The target was an (S)-ureidoglycine aminohydrolase cupin domain-containing protein: MEIKIEHQPSQEYLKDLGVFKWAIWEKEVSKFPWTYDTEETCYFLAGDVIVTPDGGQPVQMGKGDLVTFPAGMSCMWEIISDVKKHYYFF

The starting nanobody was: QVQLVESGGGLVQAGGSLRLSCAASGFTVSDNSMRWYRQAPGKEREWVAAIIDEGGSTYYADSVKGRFTISRDNAKNTVYLQMNSLKPEDTAVYYCNVDVEVGRGEYENYWGQGTQVTVSA

In the starting model, the nanobody lay across target strands carrying the charged Lys31, Asp48 and Glu78 and the hydrophobic Ile50, Met76 and Ile80. Numbering runs sequentially along each chain, with no antibody scheme. All structures and effects here were computed, and none was confirmed by experiment.

## Trial 1: Tyr107Glu

The starting design was the first incumbent, and its CDR3 residue Tyr107 rested against the target's Lys31 and Met76. With glutamate there, predicted affinity fell sharply. No reliable pose emerged, but a carboxylate probably could not replace the ring's broad contact with these largely aliphatic side chains.

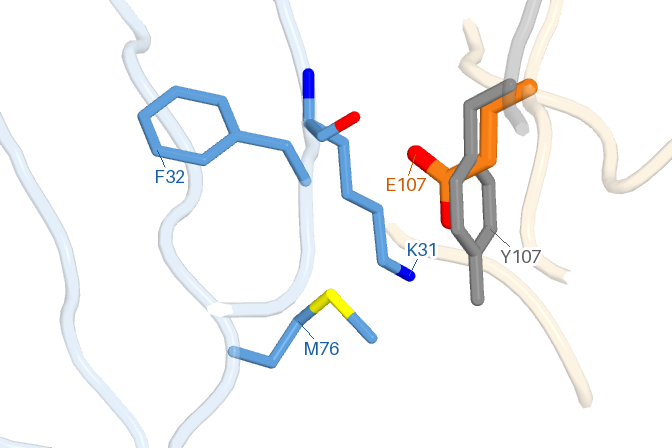
Tyr107Glu is overlaid on the earlier pose near Lys31, Phe32 and Met76, with the old side chain gray, the new one orange and target residues blue. Each close-up shows one of several predicted models, with close polar atoms joined by dashes; some don't hold up in repeat predictions, and the text doesn't count them.

## Trial 2: Asp53Leu/Gly105Asn

Asp53 in CDR2 formed a salt bridge with the target's Lys31, while also lying near the like-charged Glu78. Gly105 in CDR3 grazed target Pro33. The pair was strongly disfavored by the calculation, and its placement was uncertain. Losing the salt bridge was a plausible cause, though either edit could have contributed.

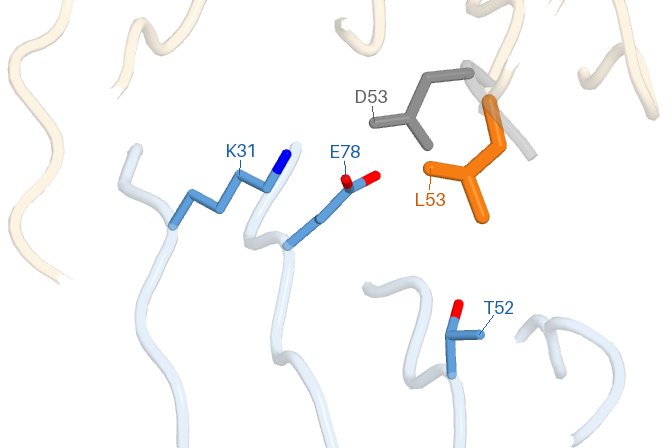
Asp53Leu is shown with target Lys31, Thr52 and Glu78.

## Trial 3: Tyr107Asn

Asparagine replaced the ring lying on the target's Lys31 and Met76. The predicted effect was strongly negative, with no dependable pose. Since asparagine is neutral, lost packing seemed a better explanation than charge at this position.

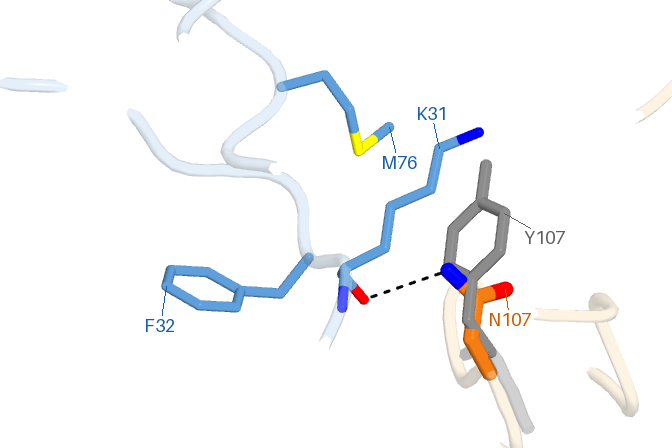
Tyr107Asn appears beside target Lys31, Phe32 and Met76.

## Trial 4: Tyr107Trp/Asn109Tyr

Both edits enlarged CDR3 residues: Tyr107, which contacted the target's Lys31 and Met76, and Asn109, which brushed its Val29. Together they were predicted to diminish binding greatly. The model could not place the variant confidently. The larger rings may have crowded the interface, but their effects could not be separated.

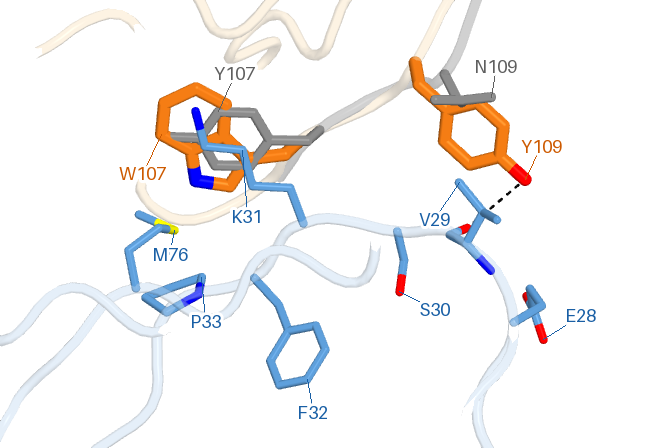
Tyr107Trp/Asn109Tyr is shown with target residues Glu28 through Pro33 and Met76.

## Trial 5: Asn109Ser

Serine shortened Asn109, whose only contact was a light touch on target Val29. Predicted affinity fell, and the pose became unreliable. So faint a contact did not explain the loss; the asparagine may have helped shape CDR3.

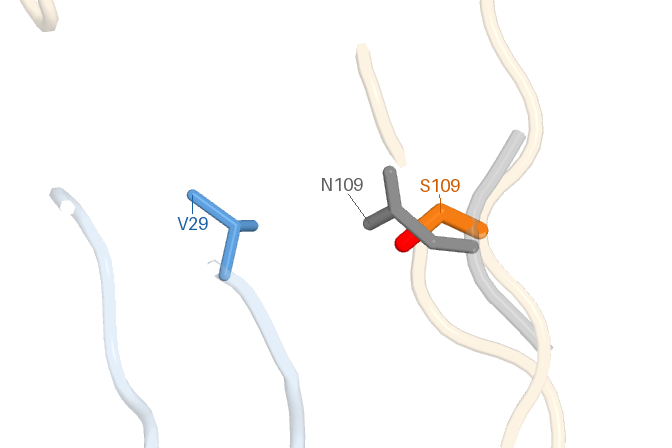
Asn109Ser sits near target Val29.

## Trial 6: Tyr59Gln

Tyr59 in CDR2 lay against the target's Ile50 and Gln60. Glutamine was predicted to be very damaging and gave no trustworthy pose. It may have surrendered the ring's packing while still occupying much of the space, putting a polar group beside the isoleucine.

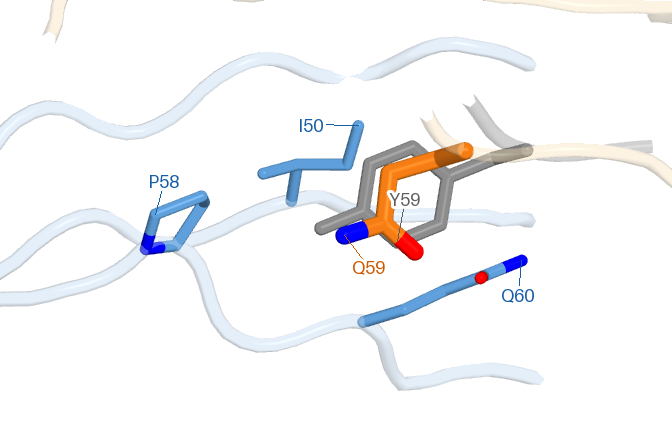
Tyr59Gln is drawn with target Ile50, Pro58 and Gln60.

## Trial 7: Asn109Asp

This edit kept the shape of Asn109, at the edge of target Val29, but added a negative charge. The calculation disfavored it heavily and left the pose unresolved. The Val29 contact again explained little, although aspartate lacks the amide's ability to donate hydrogen bonds and is costlier to shield from water.

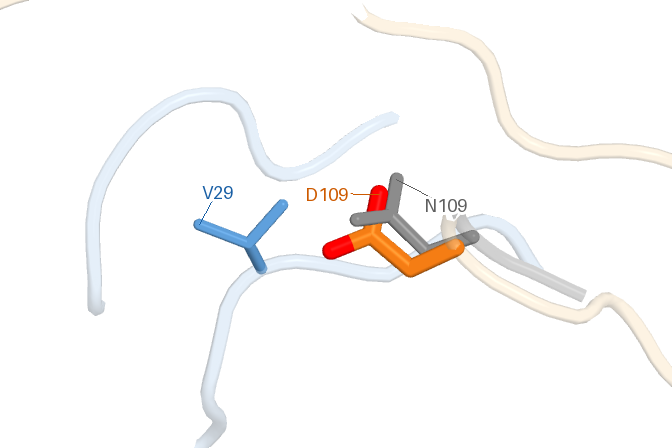
Asn109Asp is shown next to target Val29.

## Trial 8: Ser33Ala/Asp53Ala

Ser33 in CDR1 hydrogen-bonded to the target's Glu78, and Asp53 paired with its Lys31. Changing both to alanine had a large negative predicted effect. No confident pose remained. Methyl groups can make neither interaction, which probably outweighed any relief of repulsion between Asp53 and Glu78.

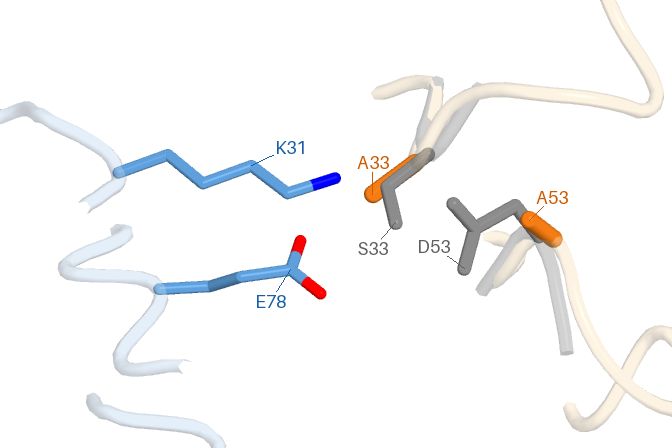
Ser33Ala/Asp53Ala is overlaid on the earlier pose with target Lys31 and Glu78.

## Trial 9: Asp99Ala/Tyr107Phe

Asp99 in CDR3 leaned on the target's Ser30 and Lys31, while Tyr107 covered Lys31 and Met76. Predicted affinity fell steeply with these edits, and the binder's position was uncertain. Phenylalanine preserved the ring, so the cause might have been the missing hydroxyl, the shorter side chain at 99, or both.

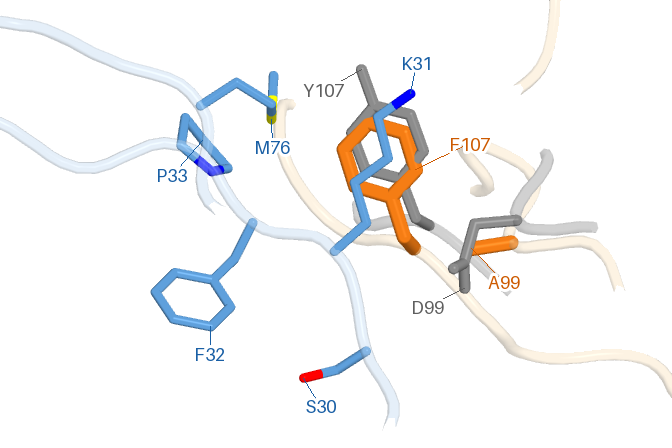
Asp99Ala/Tyr107Phe appears with target Ser30, Lys31, Phe32, Pro33 and Met76.

## Trial 10: Tyr59Asp

Aspartate took the place of the tyrosine contacting target Ile50 and Gln60. This was predicted to diminish binding severely. No dependable pose resulted, but a charged group seemed a poor neighbor for the hydrophobic Ile50.

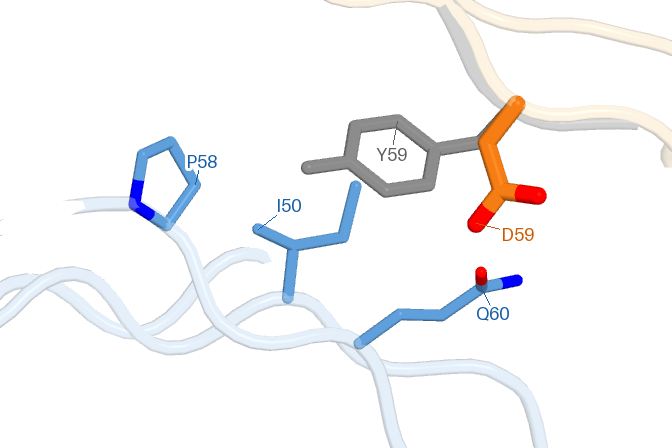
Tyr59Asp is overlaid on the earlier pose near target Ile50, Pro58 and Gln60.

## Trial 11: Tyr107Asp

The ring on the target's Lys31 and Met76 was exchanged for a short acid. The variant was strongly disfavored by the calculation and could not be placed reliably. As with glutamate, any attraction to the lysine apparently failed to repay the lost packing.

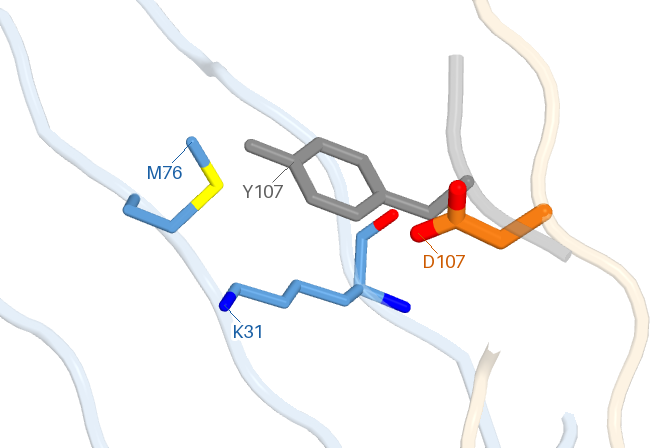
Tyr107Asp is shown with target Lys31 and Met76.

## Trial 12: Arg35Ala

Arg35 in CDR1 made a salt bridge with the target's Glu78 and packed against its Ile80. Alanine was predicted to be highly damaging, leaving no convincing pose. Arginine likely suited this spot because it offers both a charged tip for the acid and a long stem for hydrophobic contact.

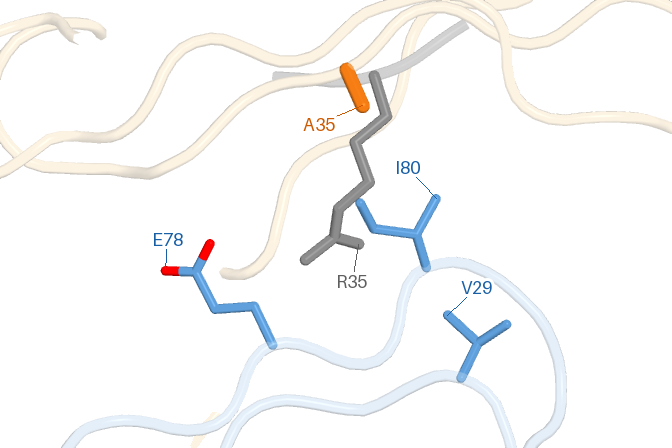
Arg35Ala is drawn beside target Val29, Glu78 and Ile80.

## Trial 13: Tyr59Asn/Tyr107His

These edits replaced Tyr59, on the target's Ile50 and Gln60, and Tyr107, on its Lys31 and Met76. The predicted effect was very negative, and the pose was again in doubt. Both replacements were smaller and more polar, so packing may have suffered at either site.

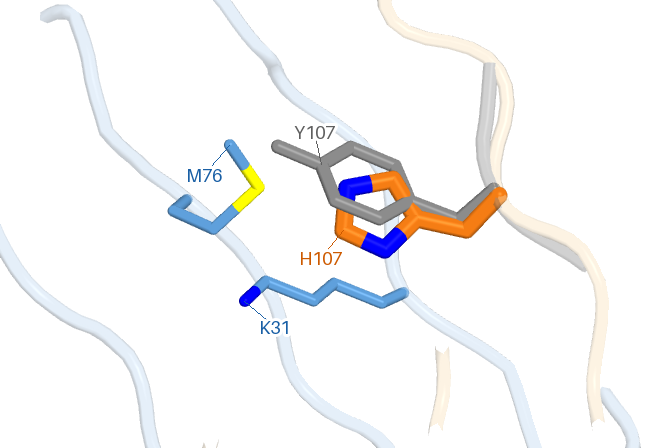
Tyr107His is overlaid on the earlier pose with target Lys31 and Met76.

## Trial 14: Gly105Tyr

A large ring was introduced at Gly105, which had only skimmed target Pro33. Predicted affinity fell, with no reliable placement. The slight contact offered no explanation, but CDR3 may have depended on glycine's backbone freedom.

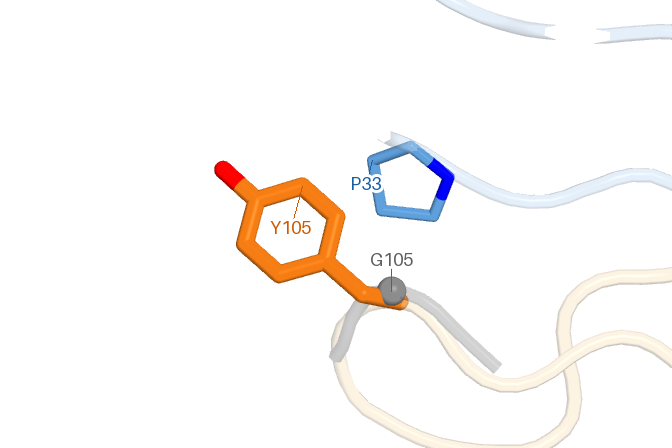
Gly105Tyr appears near target Pro33.

## Trial 15: Ser33Asn

Asparagine replaced the serine that hydrogen-bonded to the target's Glu78. It was predicted to diminish binding substantially, and no firm pose emerged. An amide can also donate a hydrogen bond, so its extra size or different geometry was the likelier problem.

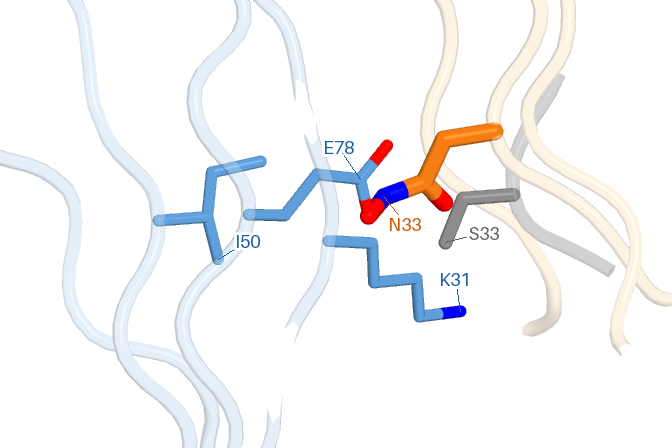
Ser33Asn is shown with target Lys31, Ile50 and Glu78.

## Trial 16: Glu54Asn

Glu54 in CDR2 made only glancing contact with target Thr52. Asparagine was predicted to be tolerated, with essentially no change, and the incumbent stayed. The new side chain packed against Thr52 and hydrogen-bonded to the backbone of target Gly56. Such peripheral contacts may add little, since they compete with water.

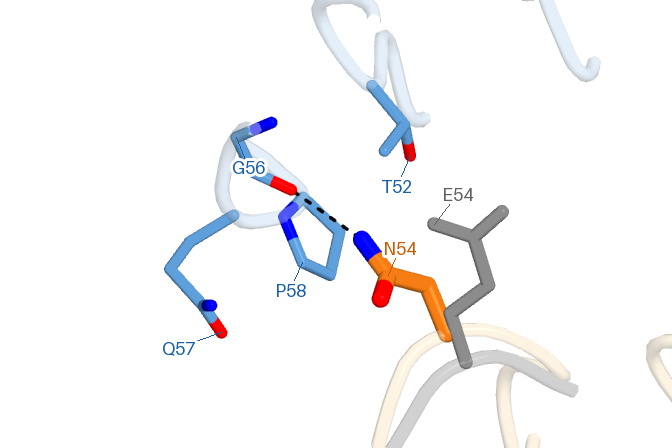
Glu54Asn is drawn with target Thr52, Gly56, Gln57 and Pro58.

## Trial 17: Tyr59Ser/Asp99Leu

Tyr59 had rested on the target's Ile50 and Gln60, and Asp99 on its Ser30 and Lys31. Together the edits were predicted to boost binding greatly, and this variant became the incumbent.

The pose shifted. Ser59 packed against target Pro58 and hydrogen-bonded to its backbone, while Leu99 lightly touched target Val29, Ser30, Lys31, Ile79 and Ile80. The binder's Arg35 gained contact with Ile50. In the framework, Tyr37 gave up its packing and backbone hydrogen bond with Ile80, instead packing on and hydrogen-bonding to Asp48, and Trp47 also left Ile80.

A very small residue at 59 may have let CDR2 settle against the target's Pro58 loop in a way that glutamine and aspartate did not. Leucine also removed a charge from a partly hydrophobic patch. Neither edit was tested alone, so the credit belonged to the pair.

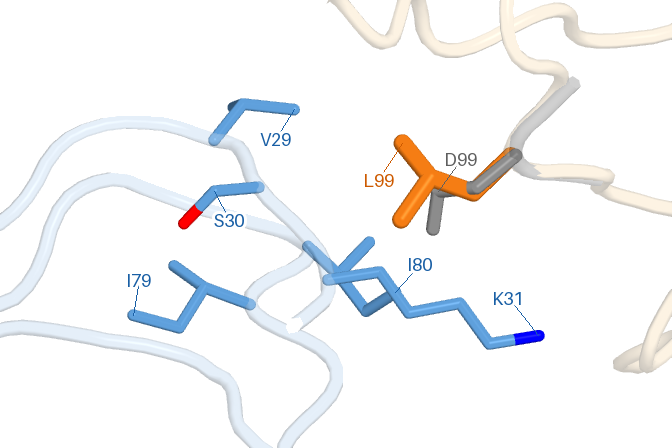
Asp99Leu is shown with the old binder overlaid on the new pose, beside target Val29, Ser30, Lys31, Ile79 and Ile80.

## Trial 18: Ser59Gly

Glycine removed the incumbent's Ser59 side chain, which packed on target Pro58 and hydrogen-bonded to its backbone. Predicted affinity rose, and the edit was carried forward with Leu99.

Gly59 only grazed Pro58, but the binder's Ala50 now packed on that proline and its Trp47 reached target Ile50. Binder Ser57 traded its contact with Pro58 and its hydrogen bond to target Gln57 for a hydrogen bond to the backbone of Gly56. The gain probably came from giving neighboring residues room to fit.

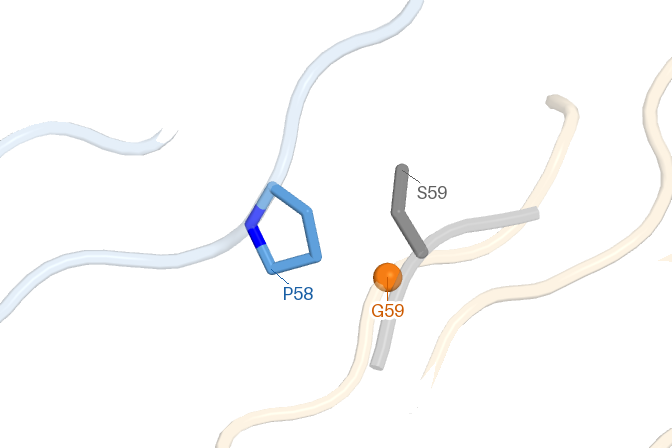
Ser59Gly is shown beside target Pro58.

## The resulting design

The best design overall was Tyr59Gly/Asp99Leu, which had a confidently modelled interface and was strongly favored over the start by the calculation: QVQLVESGGGLVQAGGSLRLSCAASGFTVSDNSMRWYRQAPGKEREWVAAIIDEGGSTGYADSVKGRFTISRDNAKNTVYLQMNSLKPEDTAVYYCNVLVEVGRGEYENYWGQGTQVTVSA

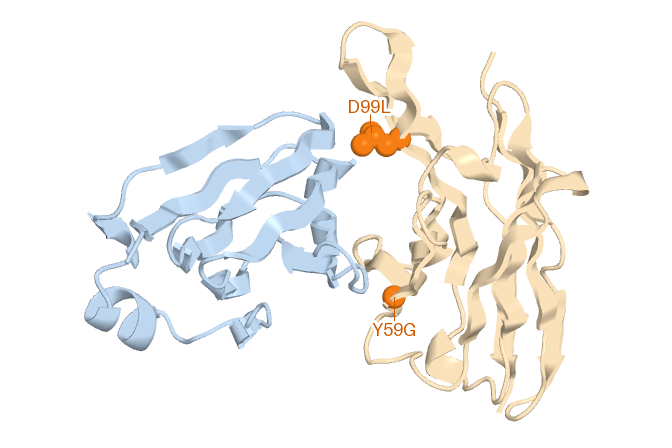
The final complex shows the target in pale blue, the binder in pale orange and the changed side chains as orange spheres.

## What this target wants

The predictions favored complementary charges amid hydrophobic packing. In the final model, the binder's Arg35 paired with target Glu78 while lying on Ile50 and Ile80, and Asp53 paired with Lys31. Tyr107 covered the target's Ser30 and Lys31. Framework aromatics contributed too: Tyr37 on target Asp48, Trp47 on Ile50 and Gln60, and Trp111 on Ile80. Asn109 hydrogen-bonded to the Ile80 backbone.

At the target's Gly56 to Pro58 loop, the predictions favored a close fit, with glycine at binder position 59, Ala50 and Ile52 against the proline, and hydrogen bonds from Ser57 and the Thr58 backbone. Leucine at 99 was favored as part of a pair, and position 54 accepted either glutamate or asparagine.

The changes to avoid, all judged in the starting design, were truncating Arg35, replacing Tyr107 with an acid or amide, putting glutamine or aspartate at 59, enlarging Ser33 or Gly105, and replacing Asn109. Removing the charge at 53 was also disfavored by the calculation, though only ever alongside another edit.